# Antibody variants against CRISPR system Cms protein Csm2

The target is Csm2 from Methanobrevibacter: MSDINDVIGKINACGTLSEIPTKDFLDAETGYAHIVAKNSKKLNTTQLRKFFAALKKLEQKDTWDEIETEFYLLKPRMAVSVGRKNLPKPFYDVILAAMAKVDNVSDEEVIVKNFDIFVKFFEAIVAYHKYEEEVSKSQRRRY

The starting Fv, numbered sequentially along each chain (VH and VL): VH: QVQLVQSGAEVKKPGASVKVSCKAFGYTLTDYVTHWVRQAPGQGLEWVGWILTNSGKTNYAQKFQGRVTMTRDTSISTAYMELSRLRSDDTAVYYCARSKYVRRRLKIWGQGTMVTVSS VL: DIQMTQSPSSVSASVGDRVTIACRASESVDNYLNWYQQRPGKAPQLLIYAASNLYSGVPSRFSGSGSGTDFTLTINSLQPEDFATYYCQQGLSLPVTFGGGTKLEIK

Folding the sequences together gives this model.
Amino acid sequence: MSDINDVIGKINACGTLSEIPTKDFLDAETGYAHIVAKNSKKLNTTQLRKFFAALKKLEQKDTWDEIETEFYLLKPRMAVSVGRKNLPKPFYDVILAAMAKVDNVSDEEVIVKNFDIFVKFFEAIVAYHKYEEEVSKSQRRRY
Amino acid sequence: QVQLVQSGAEVKKPGASVKVSCKAFGYTLTDYVTHWVRQAPGQGLEWVGWILTNSGKTNYAQKFQGRVTMTRDTSISTAYMELSRLRSDDTAVYYCARSKYVRRRLKIWGQGTMVTVSS
Amino acid sequence: DIQMTQSPSSVSASVGDRVTIACRASESVDNYLNWYQQRPGKAPQLLIYAASNLYSGVPSRFSGSGSGTDFTLTINSLQPEDFATYYCQQGLSLPVTFGGGTKLEIK
């Protein structure tokens, strides 16, 4: 079972995203975001930044009603990138698992908190992906 | 143009009550939460409470519980704050401000209403 | 209640200076931290939301950082119009709470 499948399993086991401790998502050594970034083959920084920029714009909104349509549109937009082989399917599967735990409750305050956690998770994946790229470049430059 | 316009300055004696109004222009009052925030002379900002202007449900800071009443009249797009049993330390500028129920970003503020409580 | 502590309480600076204001929460507020600017005699105005996002029309010389309990507002090239008092505010839980304010005086 891959490390990414372990992350999916842990996300699927929670009731909703806000139940997962921040350390579990974001920790540099054991956090889900770093595991996803490290174990996603062919993950592309340009594609990640495109989707992250779209999510950051939604932080300007105040309510779930204002966020909801663009949030749901993330799924087909990412699926197109997977189909074009611009985004790895294991990464897409993790993001889908997390997204399913954003609006699986009725309390809007919890939904919006879950959405903000999801954005932070995505942001951390982008950051750790950049870190892994820089580490790989440094190792390749050794004689 | 979105704005909140408050009623004029008030001078009151200790033990009296004051009712401050906050009229909304350029938006539907019931789509937002109305907050009341006060500022004593030379002091910082202090949250008094809020009213969910659609339902009329309120939440008051514990310090004001039992002395403050927040209401609204949706037919004239106006929120109200009434503070009773006034003391000299209630002397402050009282602001209304709006946010949505979540994230509580106070994007639009009224101009403030000075309430002076003196003998 | 989540207590918000700002430091310093006041600062004097010259035009062009870099100014940093700190805000500390008594418990985590995640990124539900907003900054307001209040010019003398005026109502507060939203400056930064979600710890680091500039509100509409706010100049890029303003920046915010931090998450959890420790937050910073920075003005990188102070302008005369930046003479004001600055407040942090948490929006995570009720009651809504503000920091004590930081008065920025321009020499």

All structures and binding changes here are predicted computationally, and none is confirmed by measurement.

## 1. VH R104G

VH R104, in CDR-H3, forms a salt bridge with target E109. Assuming the binder acquires R104G, the complex is predicted to be much less stable than that of the starting design, our baseline. No reliable pose emerges. Glycine removes the charge and loosens the backbone, and either could explain the loss.

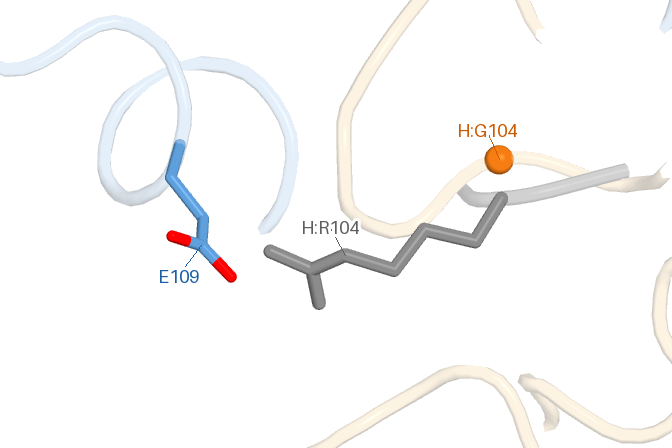
VH R104G is laid onto the baseline pose, with the old side chain gray, the new residue orange and target E109 blue. Only one of the repeated predictions is pictured each time, with dashes for its possible hydrogen bonds; the discussion ignores those that don't recur across predictions.

## 2. VL Y32D

VL Y32, in CDR-L1, hydrogen-bonds to target D116. Predicted binding, given Y32D, drops sharply. The variant cannot be placed with confidence. Aspartate probably lacks the reach of tyrosine and brings a negative charge toward an acidic partner.

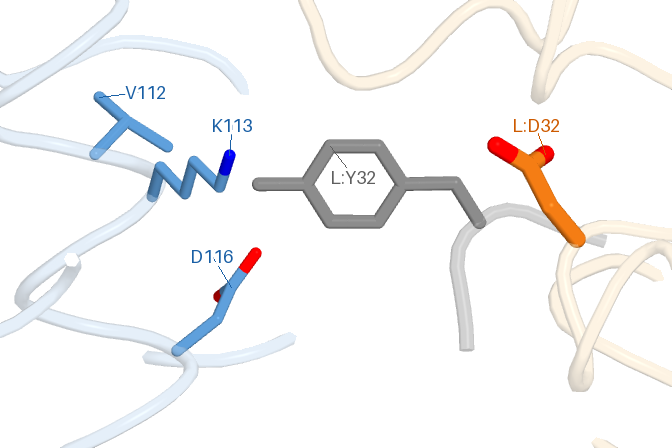
VL Y32D is shown with target V112, K113 and D116.

## 3. VH R105N

VH R105, in CDR-H3, hydrogen-bonds to the backbone of target E59 and K61, where a helix gives way to a loop. With R105N in place, modelled binding falls. The new contacts are uncertain, but asparagine is likely too short to reach the same backbone oxygens.

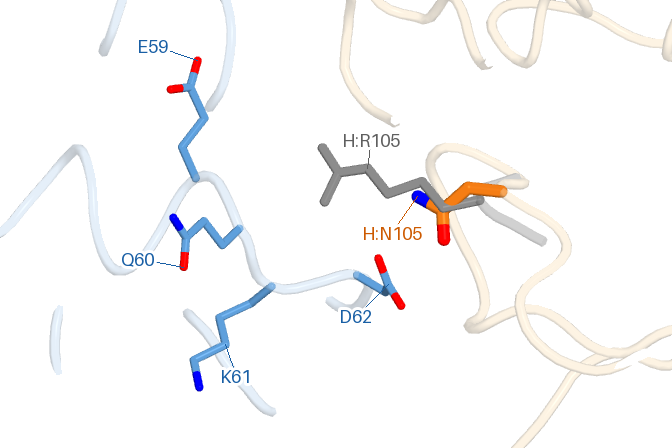
VH R105N is shown with target E59, Q60, K61 and D62.

## 4. VH V102R

VH V102, in CDR-H3, rests against E109 and V112 on a target helix. Assuming the binder acquires V102R, the complex is expected to be less stable. Its geometry is unresolved. Despite the acidic surroundings, a long, charged side chain may fit poorly where compact valine sits.

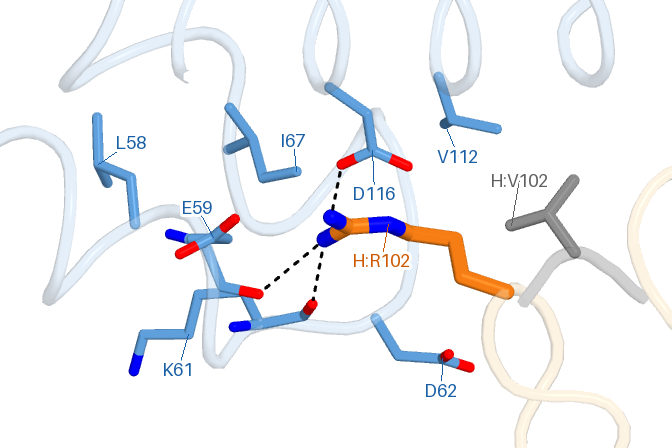
VH V102R is shown with target residues including E59, D62, V112 and D116.

## 5. VH T53P + VL N31K

VH T53, in CDR-H2, has no consistent target contact, while VL N31, in CDR-L1, lies against target K120. Computed binding, given both substitutions, drops steeply, and no dependable pose results. Proline could distort its loop and lysine could repel target K120, but their effects cannot be separated.

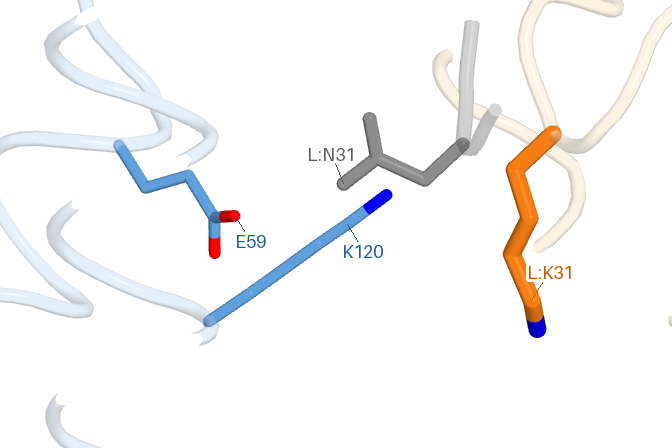
VL N31K is shown with target E59 and K120.

## 6. VH V102M

The baseline is still the starting design, where VH V102 contacts target E109 and V112. With V102M in place, predicted binding falls. The contacts of methionine are unclear. Since it is nonpolar and also loses ground, shape may matter here in addition to charge.

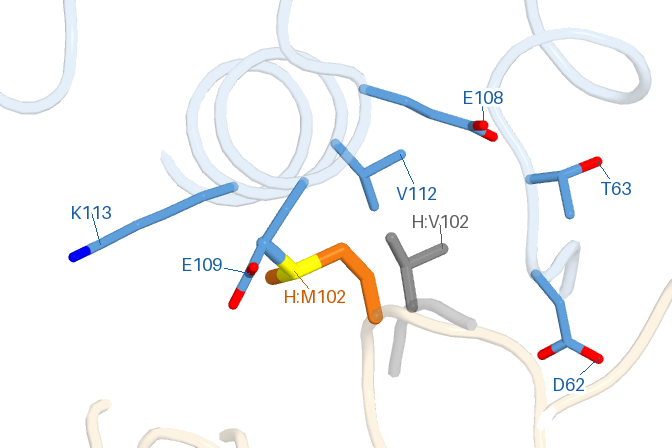
VH V102M is shown with target residues including E108, E109 and V112.

## 7. VL L92D

VL L92, in CDR-L3, only grazes target E109. Assuming the binder acquires L92D, the modelled complex is less stable. No trustworthy structure explains this, though a carboxylate near target E109 or the loss of nonpolar surface could be responsible.

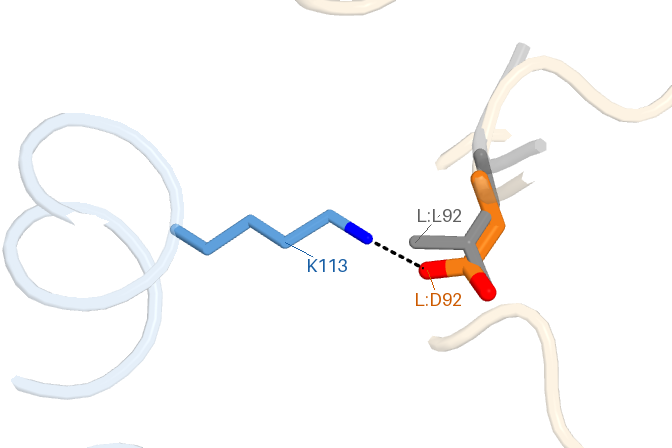
VL L92D is shown with target K113.

## 8. VH K107R

VH K107, in CDR-H3, forms a salt bridge with D62 in a target loop. Predicted binding, given K107R, rises, and this variant becomes the baseline. Arginine keeps the bridge and adds a hydrogen bond to the backbone of target Q60. Its broad guanidinium group probably helps by serving both partners at once.

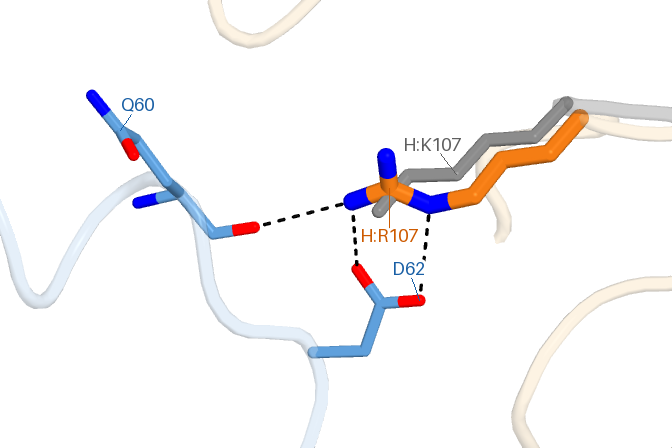
VH K107R is shown with target Q60 and D62.

## 9. VH R103N + VH R105K

In the new baseline, VH R103 of CDR-H3 forms a salt bridge with target D116, hydrogen-bonds to the K61 backbone and touches D62 and V112. VH R105 bonds to the target backbone at E59 and K61 and pairs with D62. With both substitutions in place, computed binding falls a long way, and the pose is uncertain. Asparagine gives up a charge and lysine offers fewer hydrogen-bond donors, so either may contribute.

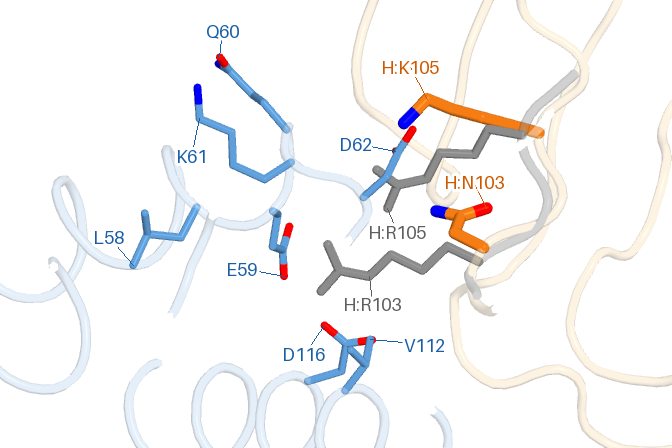
VH R103N + VH R105K is laid onto the baseline pose near target E59, K61, D62, V112 and D116.

## 10. VH R107Y

VH R107 engages target D62 and the Q60 backbone. Assuming the binder acquires R107Y, the complex is predicted to be far less stable. No convincing arrangement is found. Tyrosine can donate a hydrogen bond but cannot replace the salt bridge, which is the likely cost.

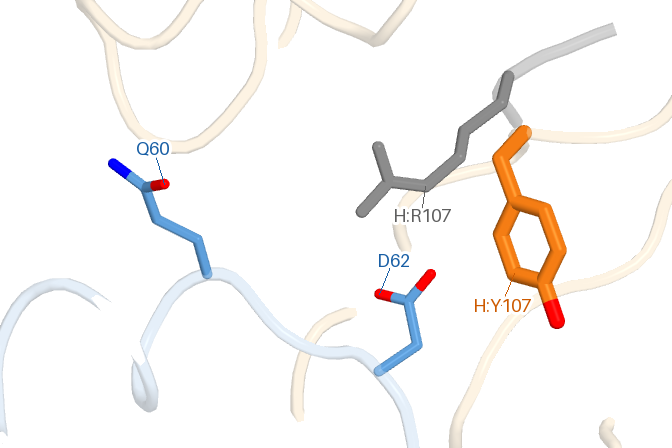
VH R107Y is shown with target Q60 and D62.

## 11. VH R107A

Here VH R107, the partner of target Q60 and D62, becomes alanine. Modelled binding, given R107A, drops sharply, again without a settled pose. A small neutral residue fares poorly just as a large one does, which points to the missing positive charge.

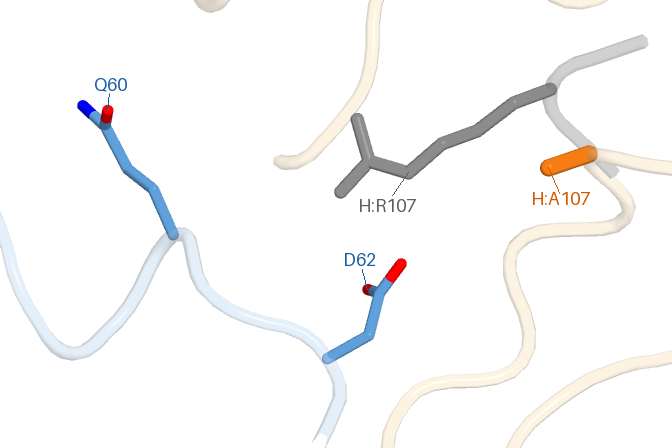
VH R107A is shown with target Q60 and D62.

## 12. VH R103W

VH R103 spans the target loop at K61 and D62 and the helix at V112 and D116. With R103W in place, predicted binding falls steeply. The position of the ring is unresolved. Tryptophan offers packing surface, but presumably cannot reproduce the charged link between these two parts of the target.

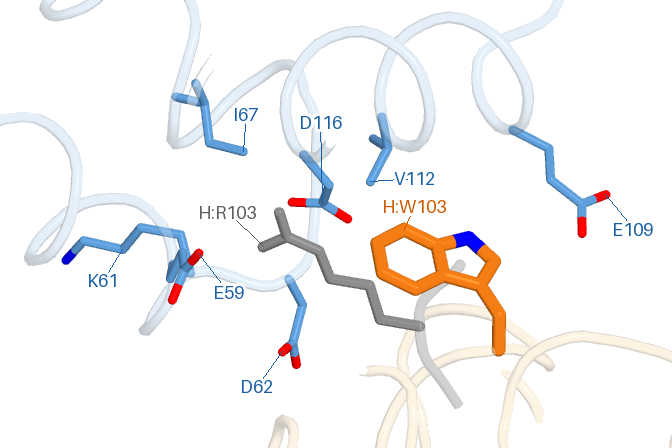
VH R103W is laid onto the baseline pose near target K61, D62, V112 and D116.

## 13. VL N31R + VL Y32V

VL N31 now brushes target E59, while VL Y32 both leans on and hydrogen-bonds to target D116. Assuming the binder acquires this pair, the complex is expected to be much less stable. Its contacts cannot be assigned. Losing the tyrosine is a plausible cause, as in variant 2, although the arginine may share the blame.

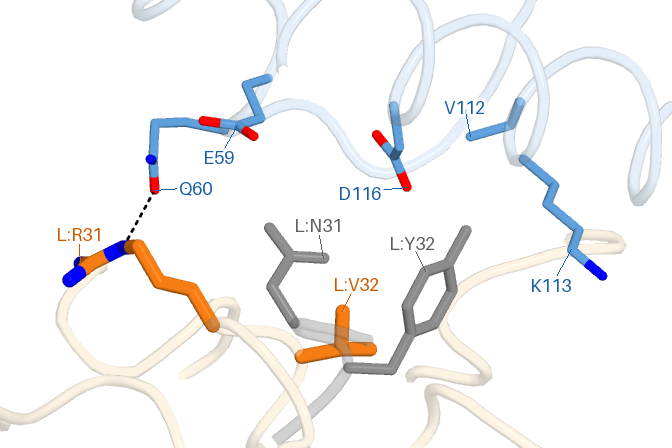
VL N31R + VL Y32V is shown with target E59, Q60, V112, K113 and D116.

## 14. VH V102K + VH R107K

VH V102 sits against target E108, E109 and V112, and VH R107 holds target Q60 and D62. Computed binding, given the two lysines, drops heavily, leaving no clear pose. One substitution reverses variant 8 and the other resembles variant 4, so both may play a part.

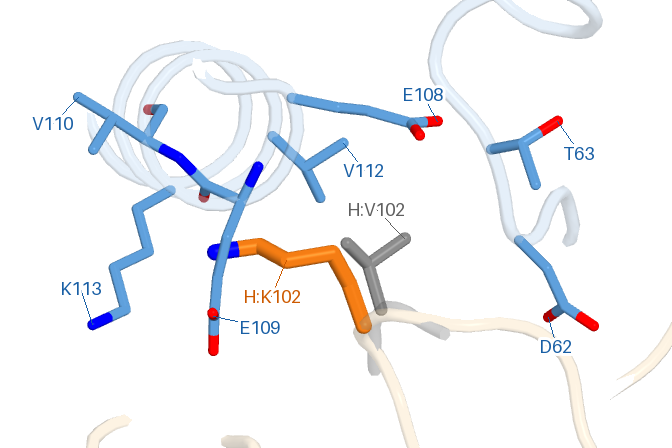
VH V102K is laid onto the baseline pose near target E108, E109 and V112.

## 15. VL L92W

VL L92 still makes only glancing contact with target E109. With L92W in place, predicted binding rises greatly, and the baseline now carries VH K107R + VL L92W.

Tryptophan lies against target K113, and a backbone hydrogen bond also joins the two residues. Elsewhere, VL Y32 gains contact with target K113, VL N31 hydrogen-bonds to target E59, and framework residue VL S67 hydrogen-bonds to target K120. The flat ring probably suits the nonpolar stem of the lysine and may help seat the whole light chain.

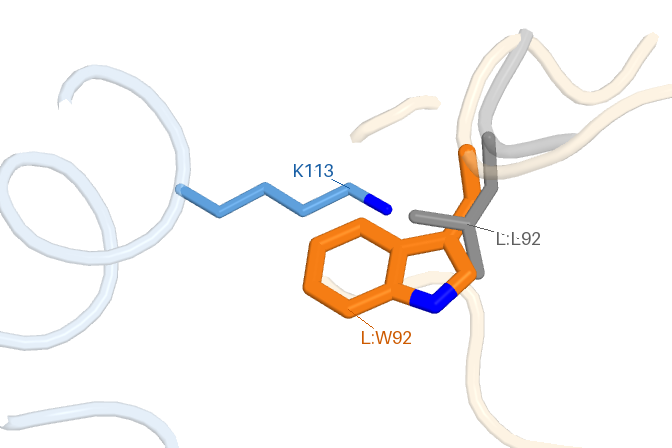
VL L92W is shown with target K113.

## 16. VH R107K + VL D30V

VH R107 contacts target D62 and the Q60 backbone, while VL D30, in CDR-L1, just reaches target D116 and K120. Assuming the binder acquires both substitutions, the modelled complex is more stable, and this variant becomes the baseline.

Lysine keeps the salt bridge but loses the backbone bond, and valine touches the target as lightly as aspartate does. The contacts therefore do not explain the gain. Removing a negative charge near target D116 may help, but no variant tests VL D30V alone.

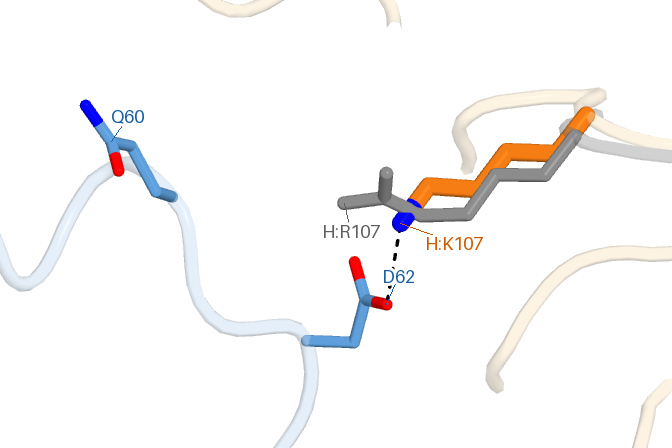
VH R107K is shown with target Q60 and D62.

## 17. VH V102F

VH V102 remains against target E108, E109 and V112. Predicted binding, given V102F, drops, so the baseline stands. Phenylalanine touches the same residues, while VL V30 gains contact with target I117 and VL S67 loses its hydrogen bond to target K120. The larger ring may shift how the Fv sits.

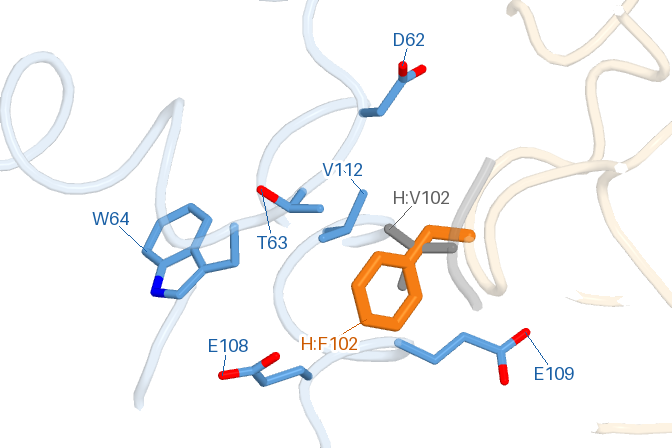
VH V102F is shown with target D62, T63, W64, E108, E109 and V112.

## The resulting design and what the target wants

The best design is variant 16: VH: QVQLVQSGAEVKKPGASVKVSCKAFGYTLTDYVTHWVRQAPGQGLEWVGWILTNSGKTNYAQKFQGRVTMTRDTSISTAYMELSRLRSDDTAVYYCARSKYVRRRLKIWGQGTMVTVSS VL: DIQMTQSPSSVSASVGDRVTIACRASESVVNYLNWYQQRPGKAPQLLIYAASNLYSGVPSRFSGSGSGTDFTLTINSLQPEDFATYYCQQGWSLPVTFGGGTKLEIK

It differs from the start by VL D30V + VL L92W, with VH position 107 back at lysine. It is predicted to bind far better than the start, and its interface is modelled with confidence.

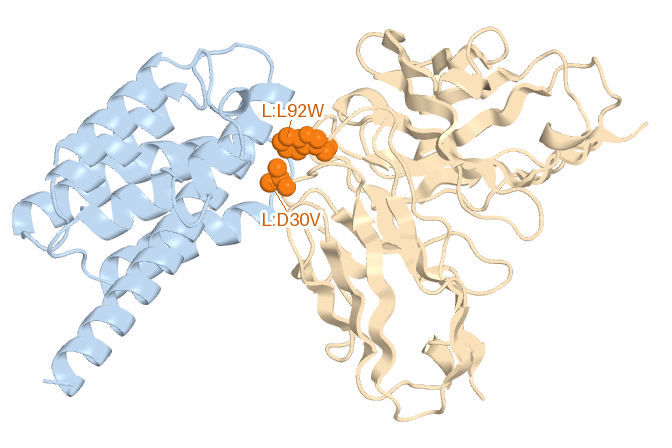
The whole final complex shows the target in pale blue and the binder in pale orange, with side chains that differ from the start as orange spheres.

The predictions favor a positively charged CDR-H3 facing the target's acidic residues and backbone oxygens. Arginine suits VH 103, which reaches target D116 and the L58 and K61 backbone. It also suits VH 104, opposite target E109, and VH 105, which engages target D62 and the E59 and K61 backbone. VH 107 calls for lysine or arginine beside target D62, with arginine ahead in the only isolated comparison. Among these charges, VH 102 does best as compact valine against the target helix.

On the light chain, the predictions favor aromatic residues: tyrosine at VL 32 for target K113 and D116, and tryptophan at VL 92 for target K113 and I117. Hydrogen bonds from VL N31 and VL N53 to target E59, and from VL S67 to target K120, accompany them. Valine at VL 30 is supported only as part of a pair.

The changes to avoid, on these predictions, are neutral replacements at VH 103, 104, 105 or 107, longer or bulkier side chains at VH 102, and aspartate at VL 32 or VL 92.